A binder at this site on formate dehydrogenase from Sphingomonadaceae faced a mixed chemical problem: helices that placed acidic and basic side chains beside small nonpolar ones, followed by a loop with exposed backbone.

Target: MSDHAMMSTDERLAYMAEHILRNFATRGEDEAIEATAEHIGLYWDPSMKARATAMADEPGVPLSEAARAVFRRLGEEQPLT

Starting antibody Fv: VH: QVQLQESGPGLVKPSETLSLTCTVSGFSVSRYNLHWVRQAPGKGLEWLGVITRKGQTGYNTPFTSRLTISVDTSKNQFSLKLSSVTAADTAVYYCARQYNKPFDHWGQGTLVTVSS VL: EIVLTQSPDFQSVTPKEKVTITCRASQSVELVLHWYQQKPDQSPKLLIKHASILHSGIPSRFSGSGSGTDFTLTINSLEAEDAATYYCQQSSSKPYTFGQGTKLEIK

Here is the predicted structure of the unmutated complex.
């Protein structure tokens, strides 16, 4: 309870992305990043996705390399089909 | 050095096809979503369409029947074809790279004039 | 289609003064609104991304704010080299759209 109450929005988004990444870890790094970005694209609220894509390019935001790659990949739009 | 450069004929006759190529360096065309944008003389910017890093295209509504965007990975190039042009298609044409939503690098632009 | 309306269309300003340009979207674009500078006979140059993030190499006198439908570009102390046309652009949903532009001139 208290540990979660102390996390900022940015910290929580980074934590969630890393948790999802671990669920795809057996696919290899590039596929795990892609699958995590697809999952986020399907299930996260629009405001969460918008903040996540901004975080990828914001100086000073603490993200792992993999989480940053996920959020950057999220910023690429899916095909219209 | 990320660079994009448009090339193609500067004069196109009405009813013919406008064909442009964007040659890129400093990155692979297969890694980014790539866009065409145009600007009629004295006017604002108009988004034409995209080819995604996965090779899929999306076109602005007025152009869906006339516009084709394609990529040649072996030459590190992507291209625009706009059929059945009229004087209204006279513009400066830009290619641009999309990096995490905005267009972070643009070509220098090339003027295409549609005239008899 | 999301329409972006900039204000003003044109402004003549004195060096060192603060300049504010607004962009209003017809529906929410969240944070996915970017600002470009275009000088005569040049391609657009990215200034501000995701409403408020300064792009690499852009002077700190430029800043952006806003979310949803209302956005502002600010130039804190105008310099002569800032004479240009400024465009907002959304890439929240296709088709991507630009504002009509705001032309700044130096008095």
């Amino acid at each position: 309870m208290s540990d979660h109450a102390m996390m900022s929005t940015d910290e929580r988004l980074a934590y969630m992305a890393e948790h999802i990444l671990r669920n795809f870890a057996t696919r290899g790094e590039d596929e795990a990043i892609e699958a995590t970005a697809e999952h986020i694209g399907l299930y996260w609220d629009p405001s969460m996705k918008a903040r996540a894509t901004a975080m990828a390019d914001e100086p000073g935001v603490p993200l792992s390399e993999a989480a940053r790659a996920v959020f950057r990949r999220l910023g690429e739009e899916q095909p219209l089909t | 050095q990320v660079q994009l450069q448009e090339s193609g004929p500067g004069l196109v006759k009405p009813s013919e096809t406008l064909s442009l190529t964007c040659t890129v360096s400093g990155f692979s065309v297969s890694r980014y979503n790539l866009h065409w944008v145009r600007q009629a003389p004295g006017k604002g910017l108009e988004w034409l369409g995209v080819i995604t890093r996965k090779g899929q295209t999306g076109y602005n509504t007025p152009f869906t029947s006339r516009l084709t965007i394609s990529v040649d990975t072996s030459k590190n190039q992507f291209s625009l074809k706009l059929s059945s042009v009229t004087a209204a298609d006279t513009a400066v044409y830009y290619c641009a790279r999309q990096y995490n939503k905005p267009f972070d690098h643009w070509g220098q632009g090339t003027l295409v004039t549609v005239s008899s | 289609e999301i329409v972006l309306t900039q204000s003003p269309d044109f402004q003549s300003v004195t060096p060192k003064e603060k300049v504010t340009i607004t962009c209003r979207a017809s529906q929410s674009v969240e944070l996915v609104l970017h600002w470009y500078q275009q000088k005569p006979d040049q391609s657009p140059k990215l200034l501000i991304k995701h409403a408020s993030i300064l792009h690499s190499g852009i002077p700190s006198r430029f800043s952006g704010s806003g979310s949803g439908t209302d956005f502002t570009l600010t130039i804190n102390s105008l310099e002569a080299e800032d004479a240009a046309t400024y465009y907002c652009q959304q890439s929240s949903s296709k088709p991507y759209t630009f504002g009509q532009g705001t032309k700044l001139e130096i008095k």

Binder residues carry H: or L: for the heavy or light chain, target residues have no prefix, and numbering is sequential along each chain. All structures and effects were computed, and none was confirmed by experiment.

The first step, H:G58L+L:E30D, changed a CDR-H2 glycine with no stable contact and a CDR-L1 glutamate lying against P46 and A50. It was expected to make little difference and was not kept. The leucine only grazed L80, and the shorter aspartate retained A50 alone.

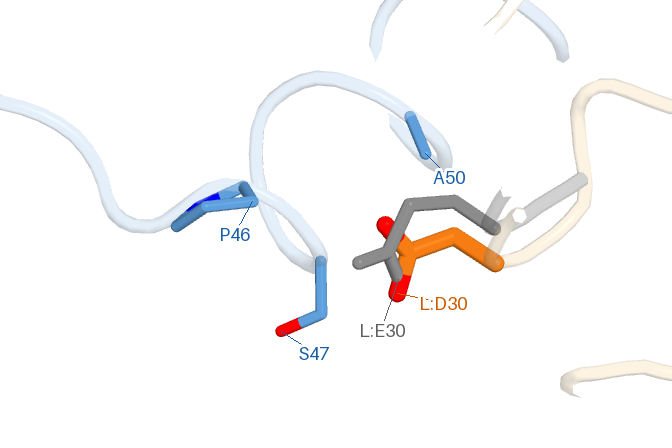
L:E30D is shown near P46, S47 and A50, with the old side chain gray, the new one orange and target residues blue. Throughout, dashed lines are the polar contacts of just the one model drawn; the discussion ignores those that don't recur across predictions.

H:Q56I+H:G58I replaced two CDR-H2 residues, neither in steady contact with the target. The pair was expected to hurt and was dropped. The complex could not be modelled reliably, leaving the cause unclear.

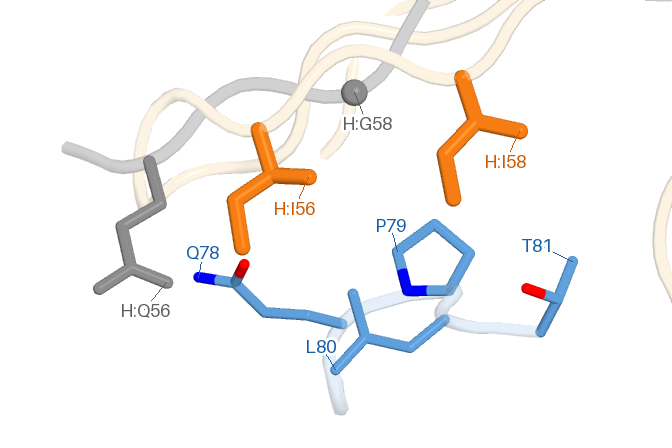
H:Q56I+H:G58I is shown with target Q78, P79, L80 and T81.

In H:R53Y+L:E30G, the original CDR-H2 arginine formed salt bridges with E34 and E76 near the like-charged R73, while the glutamate touched P46 and A50. This step was expected to hurt badly, so the starting design stayed. No dependable pose emerged; lost charge pairing, tyrosine's bulk or glycine's flexibility might have contributed.

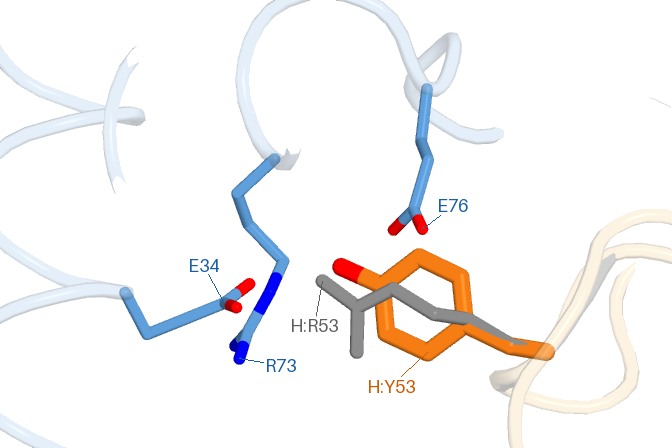
H:R53Y is overlaid on the earlier design's pose beside target E34, R73 and E76.

H:T52K+H:K101M altered a CDR-H2 threonine without a steady partner and a CDR-H3 lysine resting on G75. Together they were expected to help, and the variant became the current lead. H:K52 hydrogen-bonded to the Q78 backbone and touched L80, while H:M101 lay against T53, G75 and Q78. L:S91 and L:S92 also gained backbone hydrogen bonds to Q78. Fuller engagement of the target's terminal loop was a plausible reason, though neither mutation was tested alone.

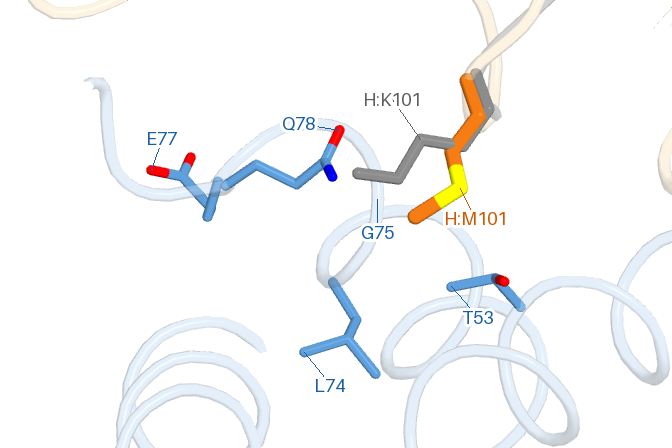
H:K101M is shown among target T53, L74, G75, E77 and Q78.

Next came L:S52K+L:S92M, at a CDR-L2 serine with no lasting contact and the CDR-L3 serine whose backbone bonded to Q78. This pair was expected to help and was carried forward. L:K52 found no partner, whereas L:M92 packed against P46, L80 and T81. H:M101 gained L80 as H:K52 lost it, and L:K94 lost a hydrogen bond to P79. The new nonpolar packing suggested, without proving, that L:M92 mattered more.

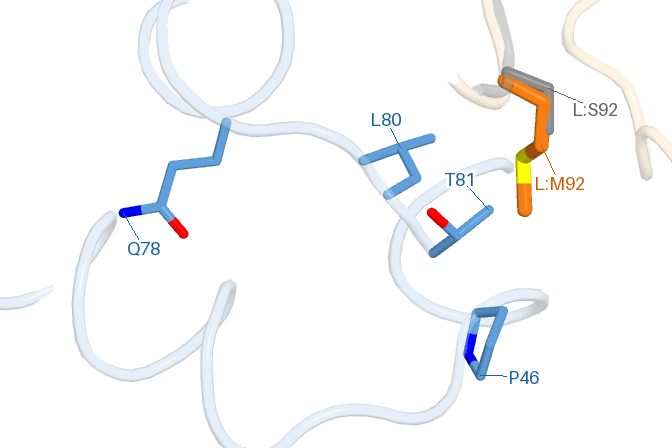
L:S92M is shown with target P46, Q78, L80 and T81.

H:R53A+L:M92S removed the arginine, now paired with E34 and E77, and the methionine covering P46, L80 and T81. Expected to hurt severely, it was discarded. The variant had no trustworthy placement, so the costs of the two truncations could not be separated.

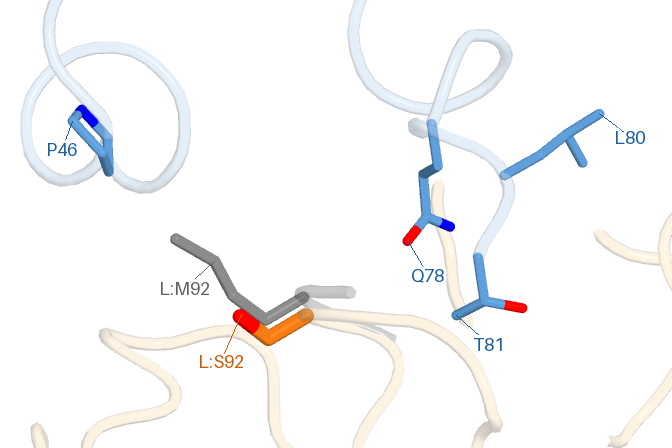
L:M92S is shown with target P46, Q78, L80 and T81.

H:K54R exchanged a CDR-H2 lysine that formed a salt bridge with E34. The expected effect was neutral, and lysine stayed. Arginine reached both E34 and E77 but also approached R73, whose repulsion may have offset the added pairing.

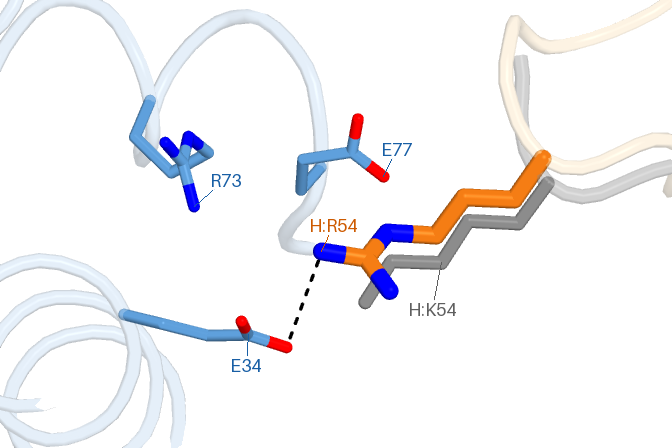
H:K54R is shown beside target E34, R73 and E77.

L:E30Y replaced the glutamate that now rested on S47 and A50. The mutation was expected to help and joined the current lead. Tyrosine covered P46 as well as those residues, and H:N100 regained packing against T53. An aromatic ring probably suited this uncharged patch better than a carboxylate, which is costly to remove from water.

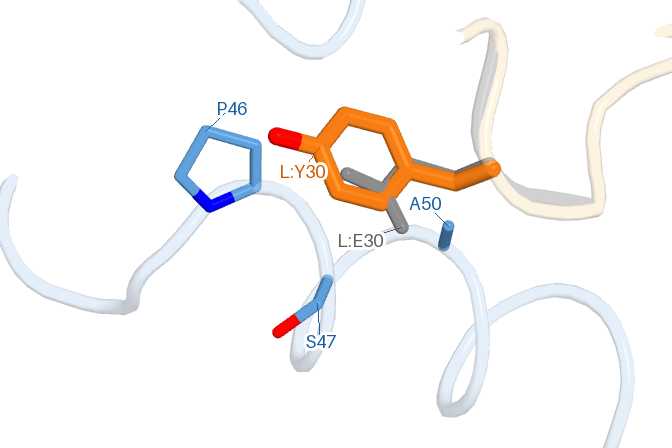
L:E30Y is shown against target P46, S47 and A50.

H:M101F+L:S93M changed a methionine that touched G75 and L80, with a backbone hydrogen bond to G75, and a serine lying on T81. The combination was expected to hurt and was set aside. Phenylalanine contacted T53, G75 and L80, but L:M93 only brushed T81. H:R53 lost its bridge to E34 and L:M92 lost P46, suggesting that added bulk at either position shifted the interface.

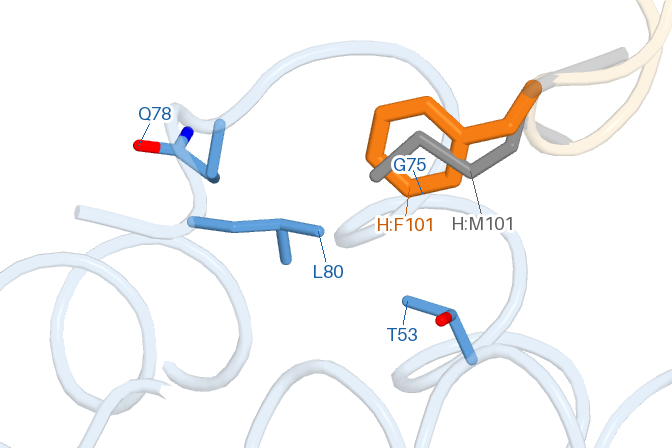
H:M101F is shown among target T53, G75, Q78 and L80.

L:K49L altered a framework lysine that both packed against D57 and formed a salt bridge with it. This was expected to hurt, so lysine remained. Leucine preserved the packing without the ion pair, pointing to charge as the useful feature.

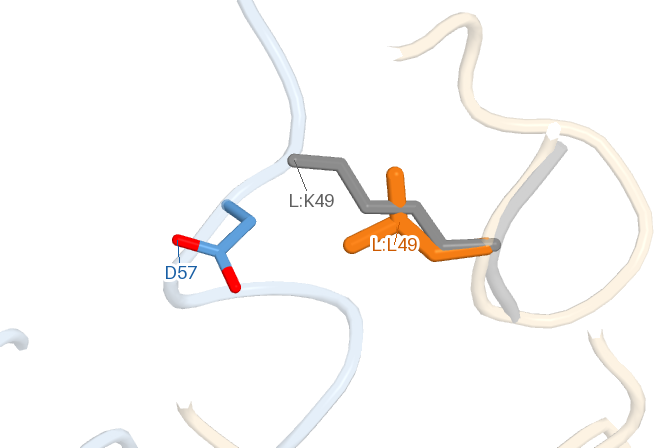
L:K49L is shown beside target D57.

L:Y30E+L:Y96I reverted the tyrosine on P46, S47 and A50 and replaced a CDR-L3 tyrosine that skimmed P79. Little change was expected, and the current lead stood. Glutamate kept the same partners, while isoleucine had none. H:Q98 gained a hydrogen bond to the G75 backbone as H:Y99 lost its bond to R72. These shifts may have masked the reversion, or tyrosine's advantage may have depended on context.

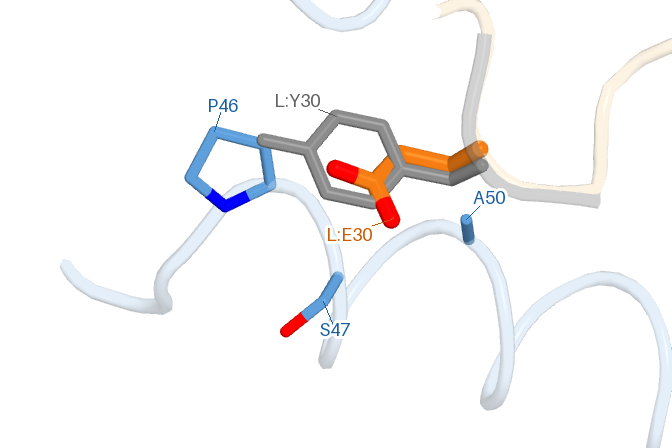
L:Y30E is shown against target P46, S47 and A50.

H:M101Y changed only the methionine lying on G75 and L80. It was expected to hurt and was not adopted. Tyrosine touched T53, G75 and Q78 and hydrogen-bonded to Q78, but lacked the backbone bond to G75. Despite gains elsewhere, L:M92 lost L80 and L:K49 lost its bridge to D57. As in the phenylalanine variant, a rigid ring seemed to disturb contacts that flexible methionine allowed.

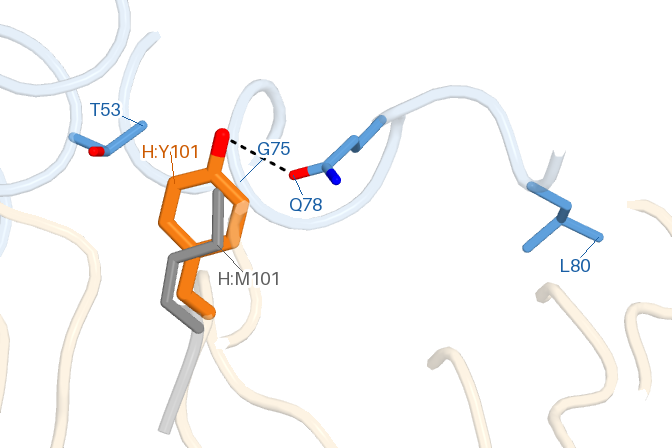
H:M101Y is shown among target T53, G75, Q78 and L80.

H:R53V+L:Y96K replaced the arginine bridging E34 and E77 and the tyrosine at the edge of P79. The pair was expected to be roughly neutral and was not retained. Neither new residue held a target contact, and the L:K49 salt bridge disappeared. The contacts did not explain this tolerance, although relief of repulsion from R73 may have contributed. Losing the arginine's salt bridges therefore seemed insufficient to account for the earlier severe losses.

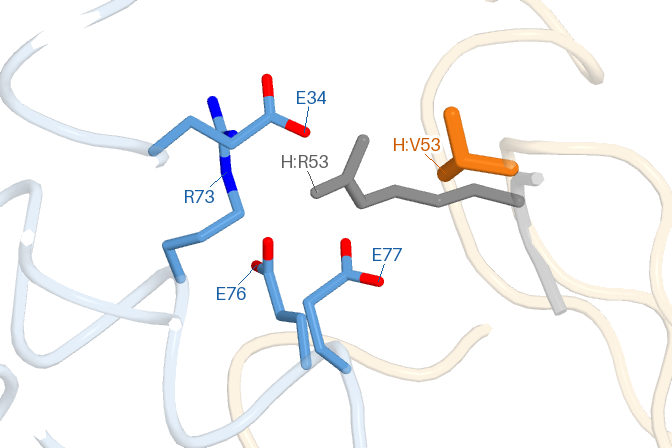
H:R53V is shown with target E34, R73, E76 and E77.

L:V32P substituted a CDR-L1 valine that touched A50. It was expected neither to help nor to hurt, and valine stayed. Proline made only glancing contact with A50 and L80, while L:L31 picked up A50, perhaps compensating.

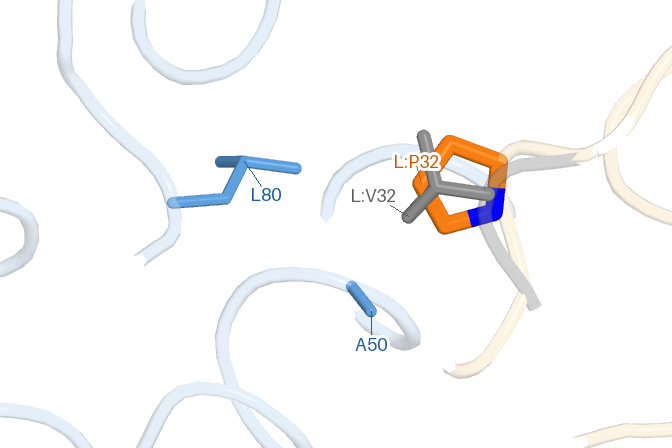
L:V32P is shown near target A50 and L80.

H:K54Y replaced the lysine paired with E34. The mutation was expected to hurt and was left out. Tyrosine lay against E77, but neither it nor H:R53 formed a salt bridge with E34. Since arginine had been tolerated, positive charge was probably what this position supplied.

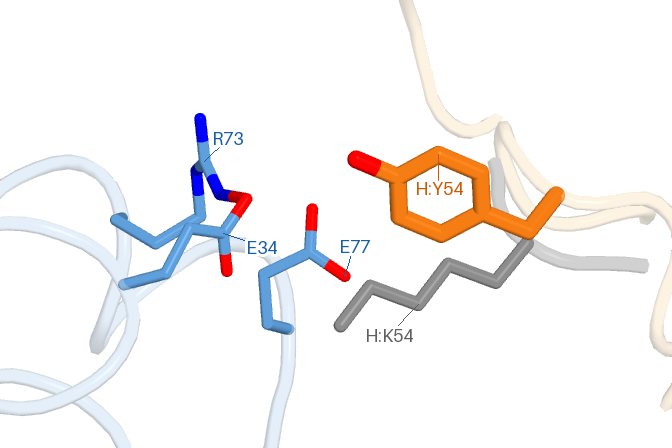
H:K54Y is shown beside target E34, R73 and E77.

H:N100K changed a CDR-H3 asparagine that hydrogen-bonded to D57 and the T53 backbone while nestling among T53, D57 and R72. It was expected to hurt greatly and was rejected. No reliable pose was obtained, but a longer, cationic side chain would plausibly lose those bonds and be repelled by R72.

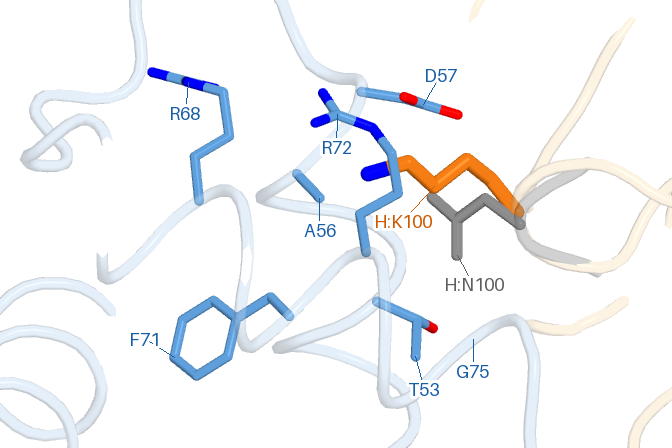
H:N100K is overlaid on the earlier design's pose among target residues including T53, D57 and R72.

The best design overall carried H:T52K+H:K101M+L:E30Y+L:S52K+L:S92M. It was predicted to be far better than the start, with moderate confidence in its modelled interface.

Final design: VH: QVQLQESGPGLVKPSETLSLTCTVSGFSVSRYNLHWVRQAPGKGLEWLGVIKRKGQTGYNTPFTSRLTISVDTSKNQFSLKLSSVTAADTAVYYCARQYNMPFDHWGQGTLVTVSS VL: EIVLTQSPDFQSVTPKEKVTITCRASQSVYLVLHWYQQKPDQSPKLLIKHAKILHSGIPSRFSGSGSGTDFTLTINSLEAEDAATYYCQQSMSKPYTFGQGTKLEIK

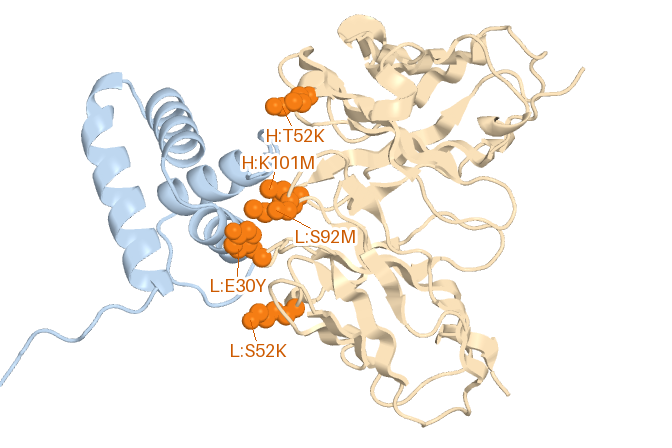
The whole final complex is shown with the target pale blue, the binder pale orange and side chains that differ from the start as orange spheres.

The predictions favored a compact hydrogen-bonding asparagine at H:100, facing T53 and D57, beside H:Y99 on R72. They also favored positive charge at L:49 opposite D57 and at H:54 opposite E34, where lysine and arginine both served. H:R53 added salt bridges but was replaceable in one of three paired changes.

For packing, the preferred designs had flexible methionines at H:101 and L:92, meeting G75, L80 and P46, although each arrived alongside a lysine whose own contribution was unresolved. Tyrosine at L:30 suited P46, S47 and A50, with the caveat that a paired reversion was neutral. The predictions argued against aromatic rings at H:101, lysine at H:100 and uncharged replacements at L:49 or H:54, even where the new side chain still touched the target.